Side-chain swaps in a minibinder against a Pseudomonas YbjN domain-containing protein

Target sequence: MIQVELSFEGSQGDIDKFVADSFPARDEDSHINFYGGDVSELMAAVGSVYNFDASSNGISICFIRPNVDSEWFEEIYHKLTVLRMGNIYLDYADEYGECAGYMAFRYGVIWEDHFNGEDLSEVSENLRRVLESWNTMSYLFDDADDADDADDADDADDADDA

Starting minibinder, 88 residues: MNMREALKALKEIRKNPGAFSQEQLIEVYKALKKIADYPGFEKKDKRFINFVVHLLGNVKENYEAFLEVMKKYTKRLVKILAKQLRAQ

Backbone model:
């Protein structure tokens, strides 16, 4: 399964309308549902949303898909342009970082790069950033944080009930 | 279960995962769902908590899978919660 972060920008008014009309809310299974009719086609193409963030000029959603390809991304950015969104960005990776990439749609131009298990020394800086971003959600980069053994010291303070 | 109690539980899961029943692990999962909505988390930290909560929700009826997800991610969850509690 492939983890995806889709980000899109718009005017403050268009972003505020998106949030107000769709009313994103978490259900009991931790899925974020969008209840407004205008976004239903976008959400049907996206699937189960597990993370949602909105700012004055942008929205970010995270979800999981079986595949990510340019034909599907074309469907996504068309739906977003109908919703009056401008710059559209997508980053993706599988759980183990063996497949990763990005796609962006800006001013009618598509930018993309994809990694399919090649030598990491040969990937672009942007693709390396995508791999590293998703690897903060994987156990591979958590080993680099082993200096946080101070958590064991916190346990010792809690165990000091005498 | 508040954030400090969840942090303590996650530390114990990391040290002795087999000591926790499915019901106890589900209580931690429920706490994490509520904690993800606390104000003050950095966007990347909220995203990570929500990702783990999503994985747990998908496997909550399977004790072995649920425990394996907990074991895989407790170290990072502990770091995130400890950082947030120090900032309070």
């Amino acid at each position: 399964m492939i983890q995806v972060e889709l980000s899109f920008e718009g005017s403050q008014g268009d972003i505020d309308k998106f949030v107000a009309d769709s009313f994103p809310a978490r259900d009991e299974d931790s899925h974020i549902n969008f209840y407004g009719g205008d976004v239903s086609e976008l959400m049907a193409a996206v699937g189960s949303v597990y993370n949602f963030d909105a700012s004055s000029n942008g929205i970010s959603i995270c979800f999981i898909r079986p595949n990510v390809d340019s034909e599907w991304f074309e469907e996504i950015y068309h739906k977003l342009t109908v919703l009056r969104m401008g710059n559209i960005y997508l980053d993706y990776a599988d759980e183990y970082g063996e497949c990763a990439g990005y796609m962006a749609f800006r001013y009618g131009v598509i930018w993309e790069d994809h990694f399919n298990g090649e030598d990491l020394s040969e990937v672009s800086e942007n693709l390396r950033r995508v791999l590293e971003s998703w690897n903060t959600m994987s156990y591979l980069f958590d080993d680099a944080d082993d200096a946080d053994d101070a958590d064991d010291a916190d346990d010792a303070d809690d165990a000091d009930d005498a | 279960m508040n954030m400090r109690e969840a942090l303590k539980a996650l530390k114990e899961i990391r040290k002795n995962p087999g000591a926790f029943s499915q019901e106890q692990l589900i209580e931690v999962y429920k706490a994490l769902k509520k904690i993800a909505d606390y104000p003050g988390f950095e966007k990347k930290d909220k995203r990570f908590i929500n990702f783990v909560v999503h994985l747990l929700g998908n496997v909550k009826e399977n004790y072995e899978a649920f425990l394996e997800v907990m074991k895989k991610y407790t170290k990072r969850l502990v770091k995130i919660l400890a950082k947030q509690l120090r900032a309070q």

The site on this YbjN domain-containing protein combined a strand surface, including target His31, Tyr50 and Asn51, with acidic residues such as Glu5, Asp53 and Glu95 and an aspartate-rich tail. Binder helix 3 lay against the strands, with further contacts mainly from helices 2 and 4. All structures and binding outcomes here were computed rather than measured. Each candidate was compared with the parent sequence, meaning the best design up to that point.

1. Arg47Met replaced a helix 3 arginine that formed a salt bridge with target Glu5, hydrogen-bonded to Ser133 and touched Asn51 and Cys62. The swap seemed not to matter for predicted binding and was not kept. In a shifted pose, methionine lay against target Glu5, Cys62, Trp134 and Met137, while binder Arg4 paired with target Asp160. These gains may have offset the lost polar bonds.

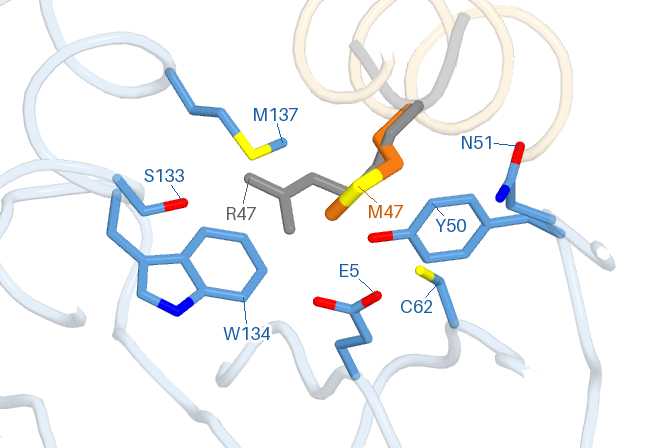
Arg47Met, with the old side chain gray, the new one orange, and target residues including Glu5, Cys62 and Trp134 blue. Here and below, any dashes link polar atoms that lie close in one sampled model; the text goes by what most predictions agree on, which may be fewer bonds.

2. Lys72Asp reversed a helix 4 charge that had paired with target Glu95, beside Tyr139. It was predicted to be neutral for binding, and the parent sequence stood. Aspartate found no steady partner, but the binder shifted and its Asp45 hydrogen-bonded to target Asn135, perhaps compensating.

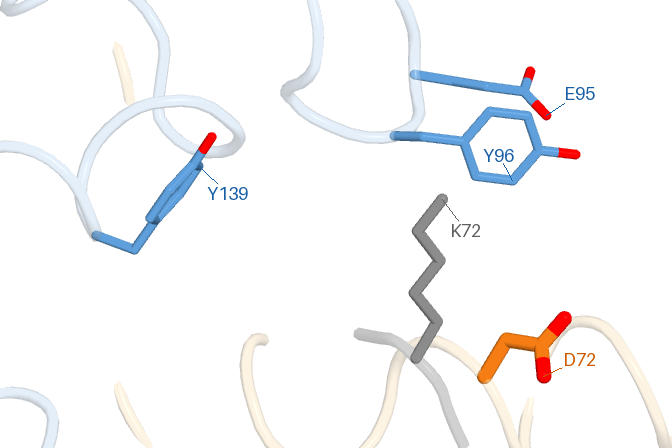
Lys72Asp with target Glu95, Tyr96 and Tyr139.

3. Phe48Ser and Val78Thr made two positions polar: Phe48 in helix 3 had grazed target Thr136, and Val78 in helix 4 had no steady target contact. The model suggested this candidate might well bind as tightly as the parent sequence, which was retained. Serine only brushed target Asn135 and threonine stayed clear, so apparently little contact was at stake.

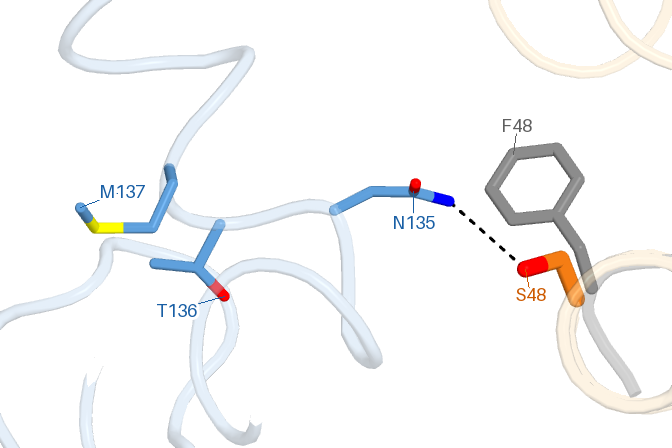
Phe48Ser with target Asn135, Thr136 and Met137.

4. Arg47Trp, Phe48Thr and Arg76His changed the partner of target Glu5, the ring near target Thr136, and a helix 4 arginine without a steady partner. Predicted affinity decreased sharply against the parent sequence, and the swaps were dropped. No reliable pose emerged. Bulky tryptophan may not have fitted where flexible methionine had, but its effect was not isolated.

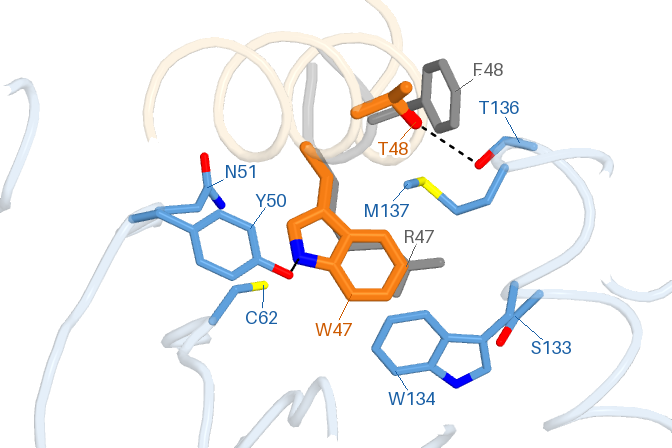
Arg47Trp and Phe48Thr with target Cys62, Trp134, Thr136 and Met137.

5. Lys46Gln, Phe51Asp and Ala82Arg came together. In helix 3, Lys46 had bonded to target Asp53 and the Phe52 backbone, and binder Phe51 had rested on target Gln3 and Tyr50; Ala82 in helix 4 lacked steady contact. The computed effect was a reduction in binding, so none was kept. The pose was uncertain, though losing a salt bridge or putting a charge on an aromatic surface could each have been costly.

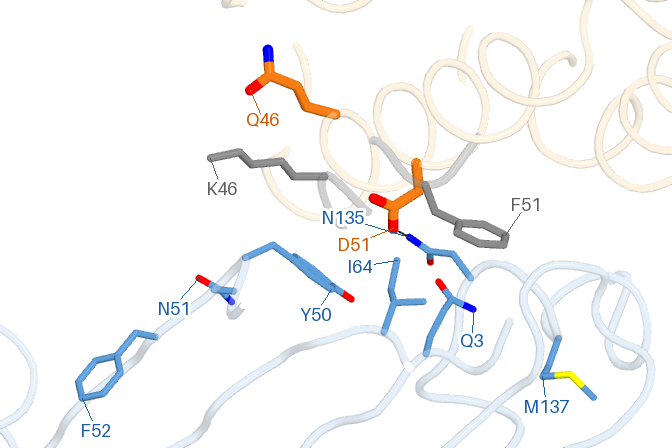
Phe51Asp and Lys46Gln with target Gln3, Tyr50, Phe52 and Ile64.

6. Lys15His, Lys43Asn and His54Pro altered a helix 1 lysine skimming target Asp152, a helix 3 lysine against target Asp53, and a histidine against target His31 and Tyr50. With these in place, the target was predicted to be engaged worse than by the parent sequence, which stayed. The model could not place the binder confidently. Proline lacks the backbone hydrogen-bond donor a helix needs and may have distorted helix 3, although it was not tested alone.

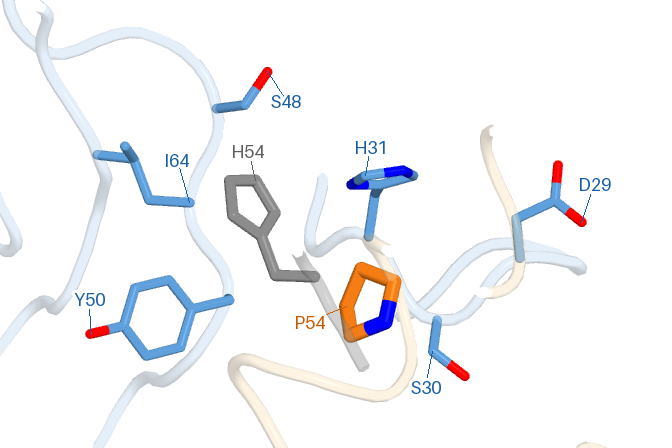
His54Pro with target His31, Ser48, Tyr50 and Ile64.

7. Lys79Leu removed helix 4 salt bridges to target Asp145 and Asp148. It seemed to make no difference to computed binding and was set aside. Leucine leaned on target Asp146, while binder Lys11 and Arg86 gained bonds to target Asp151 and the Asp149 backbone, respectively. The acidic tail probably offered interchangeable partners.

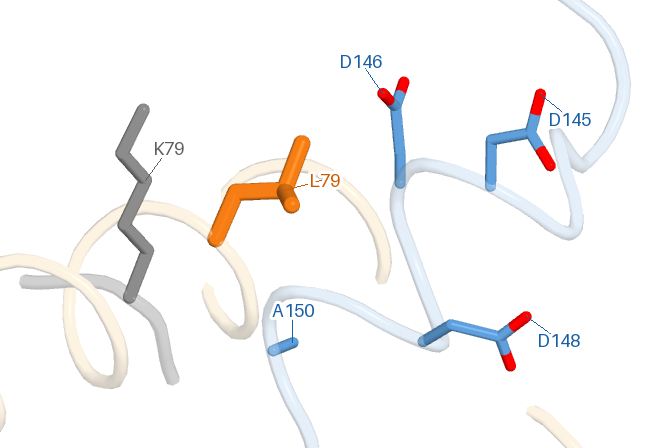
Lys79Leu with target Asp145, Asp146 and Asp148.

8. Arg76Asn put a shorter, uncharged side chain at a helix 4 position with no steady target contact. It was strongly favorable for predicted binding and entered the parent sequence. Asparagine only grazed target Asn135, but binder Lys44 gained a hydrogen bond to the target Glu132 backbone, and binder Asp45 gained one to target Asn135. The benefit may have been indirect, since asparagine's own contact did not explain its size.

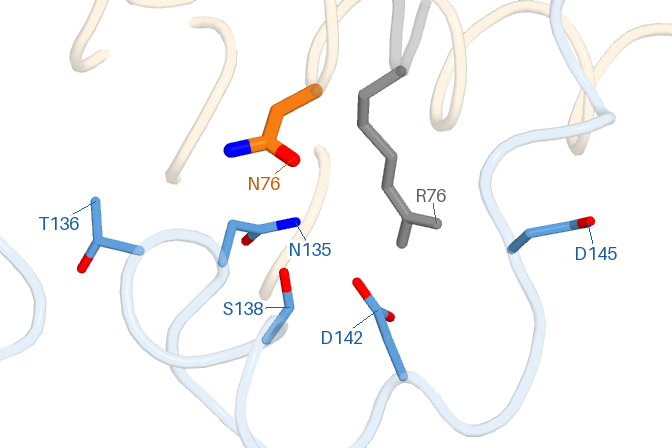
Arg76Asn with target Asn135, Thr136 and Asp142.

9. Lys33Arg changed a helix 2 lysine that hydrogen-bonded to the target Glu28 backbone. Taken alone, the variant was expected to bind about as tightly as the parent sequence and was not adopted. Arginine kept that bond and added others to target Ser30 and the Asp27 backbone. Such bonds compete with water, which may be why they brought no clear gain.

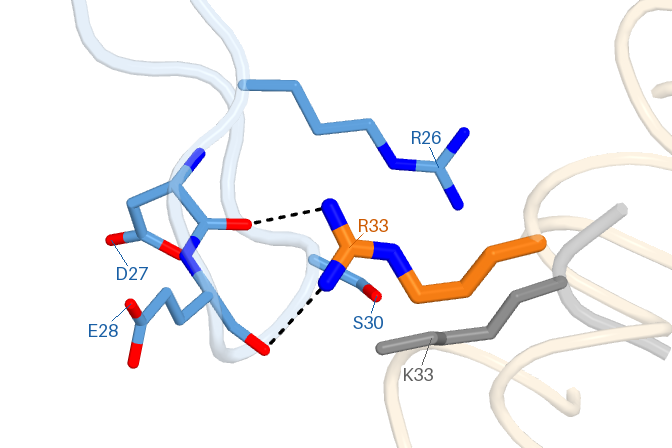
Lys33Arg with target Arg26, Asp27, Glu28 and Ser30.

10. Lys43Ser, Lys46Trp and Gly57Arg all fell in helix 3. In this parent sequence the lysines paired with target Glu5 and Asp53, respectively, and the glycine just reached target Asp29. Modelled affinity fell steeply, and the candidate was discarded. Serine had no steady partner, tryptophan met target Asn51, and arginine lay on target His31. Both salt bridges vanished, as did the bond from binder Asn50 to target Asn51 and the packing of binder His54 against target His31. Together these losses probably outweighed the gains.

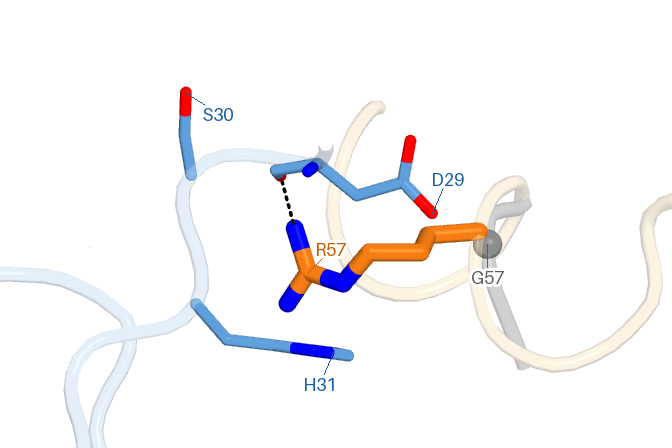
Gly57Arg with target Asp29, Ser30 and His31.

11. Lys43His and His54Tyr replaced the lysine paired with target Glu5 and the ring resting on target His31 and Tyr50. The predicted effect on binding was an improvement, and both were carried forward. Histidine touched and hydrogen-bonded to target Glu5, while tyrosine covered target Ser48 and Ile64 as well as His31 and Tyr50. Broader packing with a preserved polar contact plausibly helped.

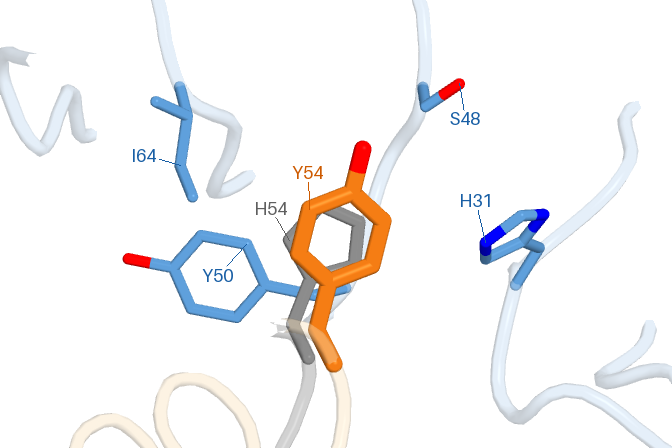
His54Tyr with target His31, Ser48, Tyr50 and Ile64.

12. Tyr54His took the tyrosine back off that patch while leaving binder His43 in place. The reversal was neutral for modelled binding, so Tyr54 stayed. Histidine still reached target His31, Tyr50 and Ile64, missing only Ser48. Either ring apparently served, suggesting that binder His43 had contributed to the preceding gain.

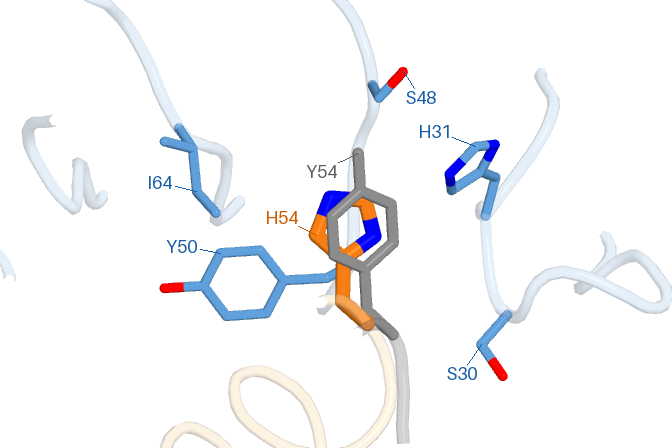
Tyr54His with target His31, Ser48, Tyr50 and Ile64.

13. Phe51Asn removed the helix 3 ring seated on target Gln3, Tyr50 and Ile64. It seemed to hurt predicted binding badly and was rejected. Asparagine hydrogen-bonded to target Gln3 and still touched Tyr50, but no longer reached Ile64. A small polar amide probably could not replace the nonpolar surface that the ring had buried, consistent with the earlier candidate carrying aspartate here.

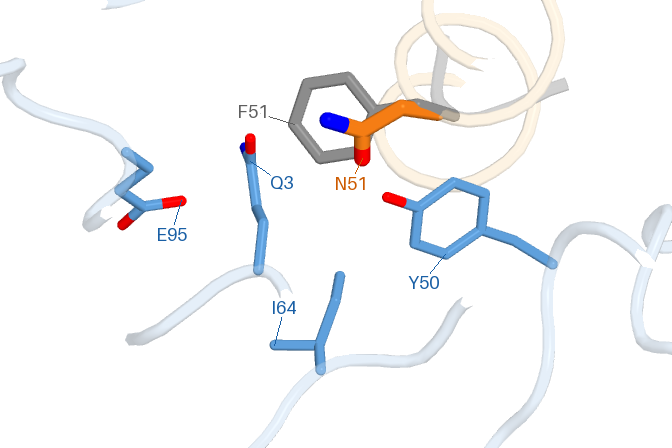
Phe51Asn with target Gln3, Tyr50 and Ile64.

14. Arg47Tyr, Asn50Leu and Lys72Asp removed, respectively, a salt bridge to target Glu5, a hydrogen bond to target Asn51 and a salt bridge to target Glu95. The combination was highly unfavorable for computed binding and was not kept. No trustworthy pose was available to explain it. Lys72Asp had been tolerated in an earlier parent sequence, so suspicion fell on the helix 3 swaps or on the accumulated losses.

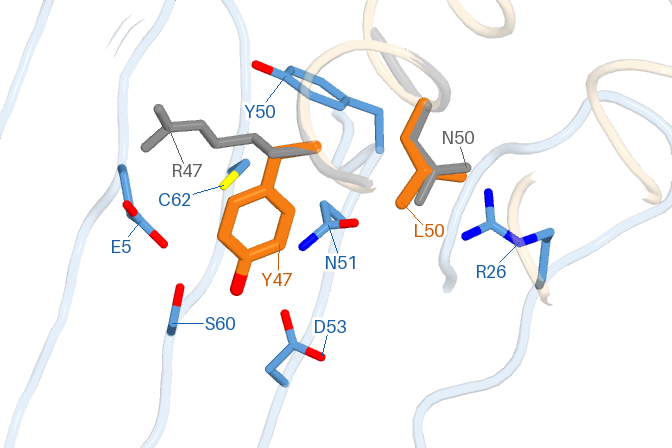
Arg47Tyr and Asn50Leu, laid onto the earlier design's pose, with target Glu5, Tyr50, Asn51 and Cys62.

15. Lys33Arg, Phe48Ala and Asn76Arg changed the lysine bonded to the target Glu28 backbone, a ring now against target Asn135, and the asparagine grazing that same residue. The prediction was that this candidate might well bind more tightly than the parent sequence, which it replaced. The pose shifted: alanine settled against target Thr136 and Met137, and the restored Arg76 lay along target Met137 and Tyr139 and paired with Asp142. Binder Arg33 bonded to the target Asp27 and Glu28 backbones, despite the like charge of target Arg26 nearby. The smaller residue at 48 may have allowed a pose in which the once idle Arg76 found partners, but no single swap could be credited.

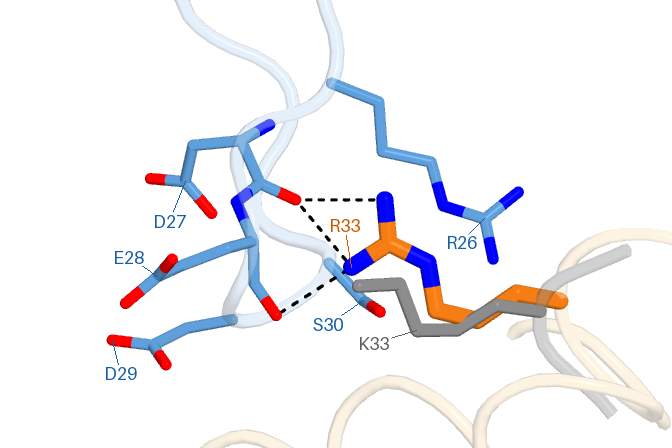
Lys33Arg with target Arg26, Asp27, Glu28, Asp29 and Ser30.

16. Lys72Arg kept the positive charge facing target Glu95. Predicted affinity was maintained, and the parent sequence was unchanged. Arginine preserved the salt bridge and hydrogen-bonded to target Tyr96, while binder Arg47 lost a bond to target Ser133, possibly an even trade.

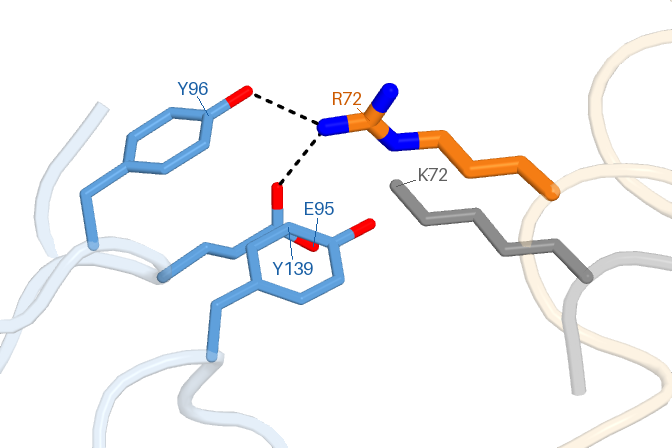
Lys72Arg with target Glu95, Tyr96 and Tyr139.

The best design overall was candidate 15, which differed from the start by Lys33Arg, Lys43His, Phe48Ala and His54Tyr. It was predicted to bind far better than the start, with a confidently modelled interface.

Final sequence: MNMREALKALKEIRKNPGAFSQEQLIEVYKALRKIADYPGFEHKDKRAINFVVYLLGNVKENYEAFLEVMKKYTKRLVKILAKQLRAQ

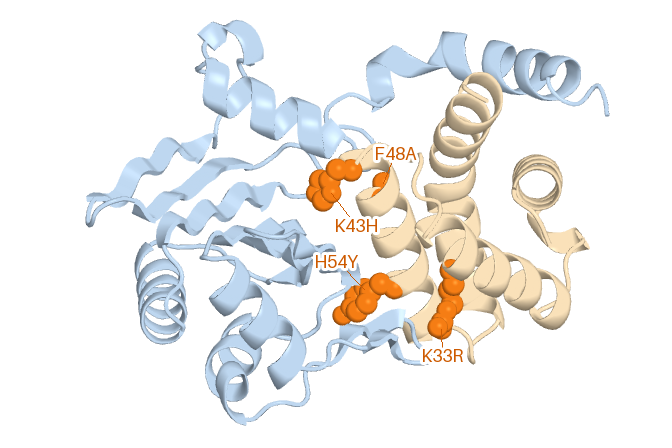
The final complex, with the target pale blue, the binder pale orange and the side chains that differ from the start as orange spheres.

The predictions favored an interface carried by binder helix 3. The clearest preference was for a nonpolar ring at position 51, against target Gln3, Tyr50 and Ile64. Around it, the best design had His43 and Arg47 facing target Glu5, Lys46 facing target Asp53, and Asn50 bonded to target Asn51. Either tyrosine or histidine suited binder position 54, and methionine was tolerated at 47.

On the flanks, the predictions favored matching residues to the pose: Asn76 alongside Phe48, or Arg76 together with Ala48 and Arg33. The positive charges at binder positions 72 and 79 were individually dispensable, despite the acidic target. The predictions argued against a small polar residue at 51 and, less certainly because the swaps came in groups, against aromatics at 47, leucine at 50, proline at 54, and giving up the polar contacts at 43 and 46 together.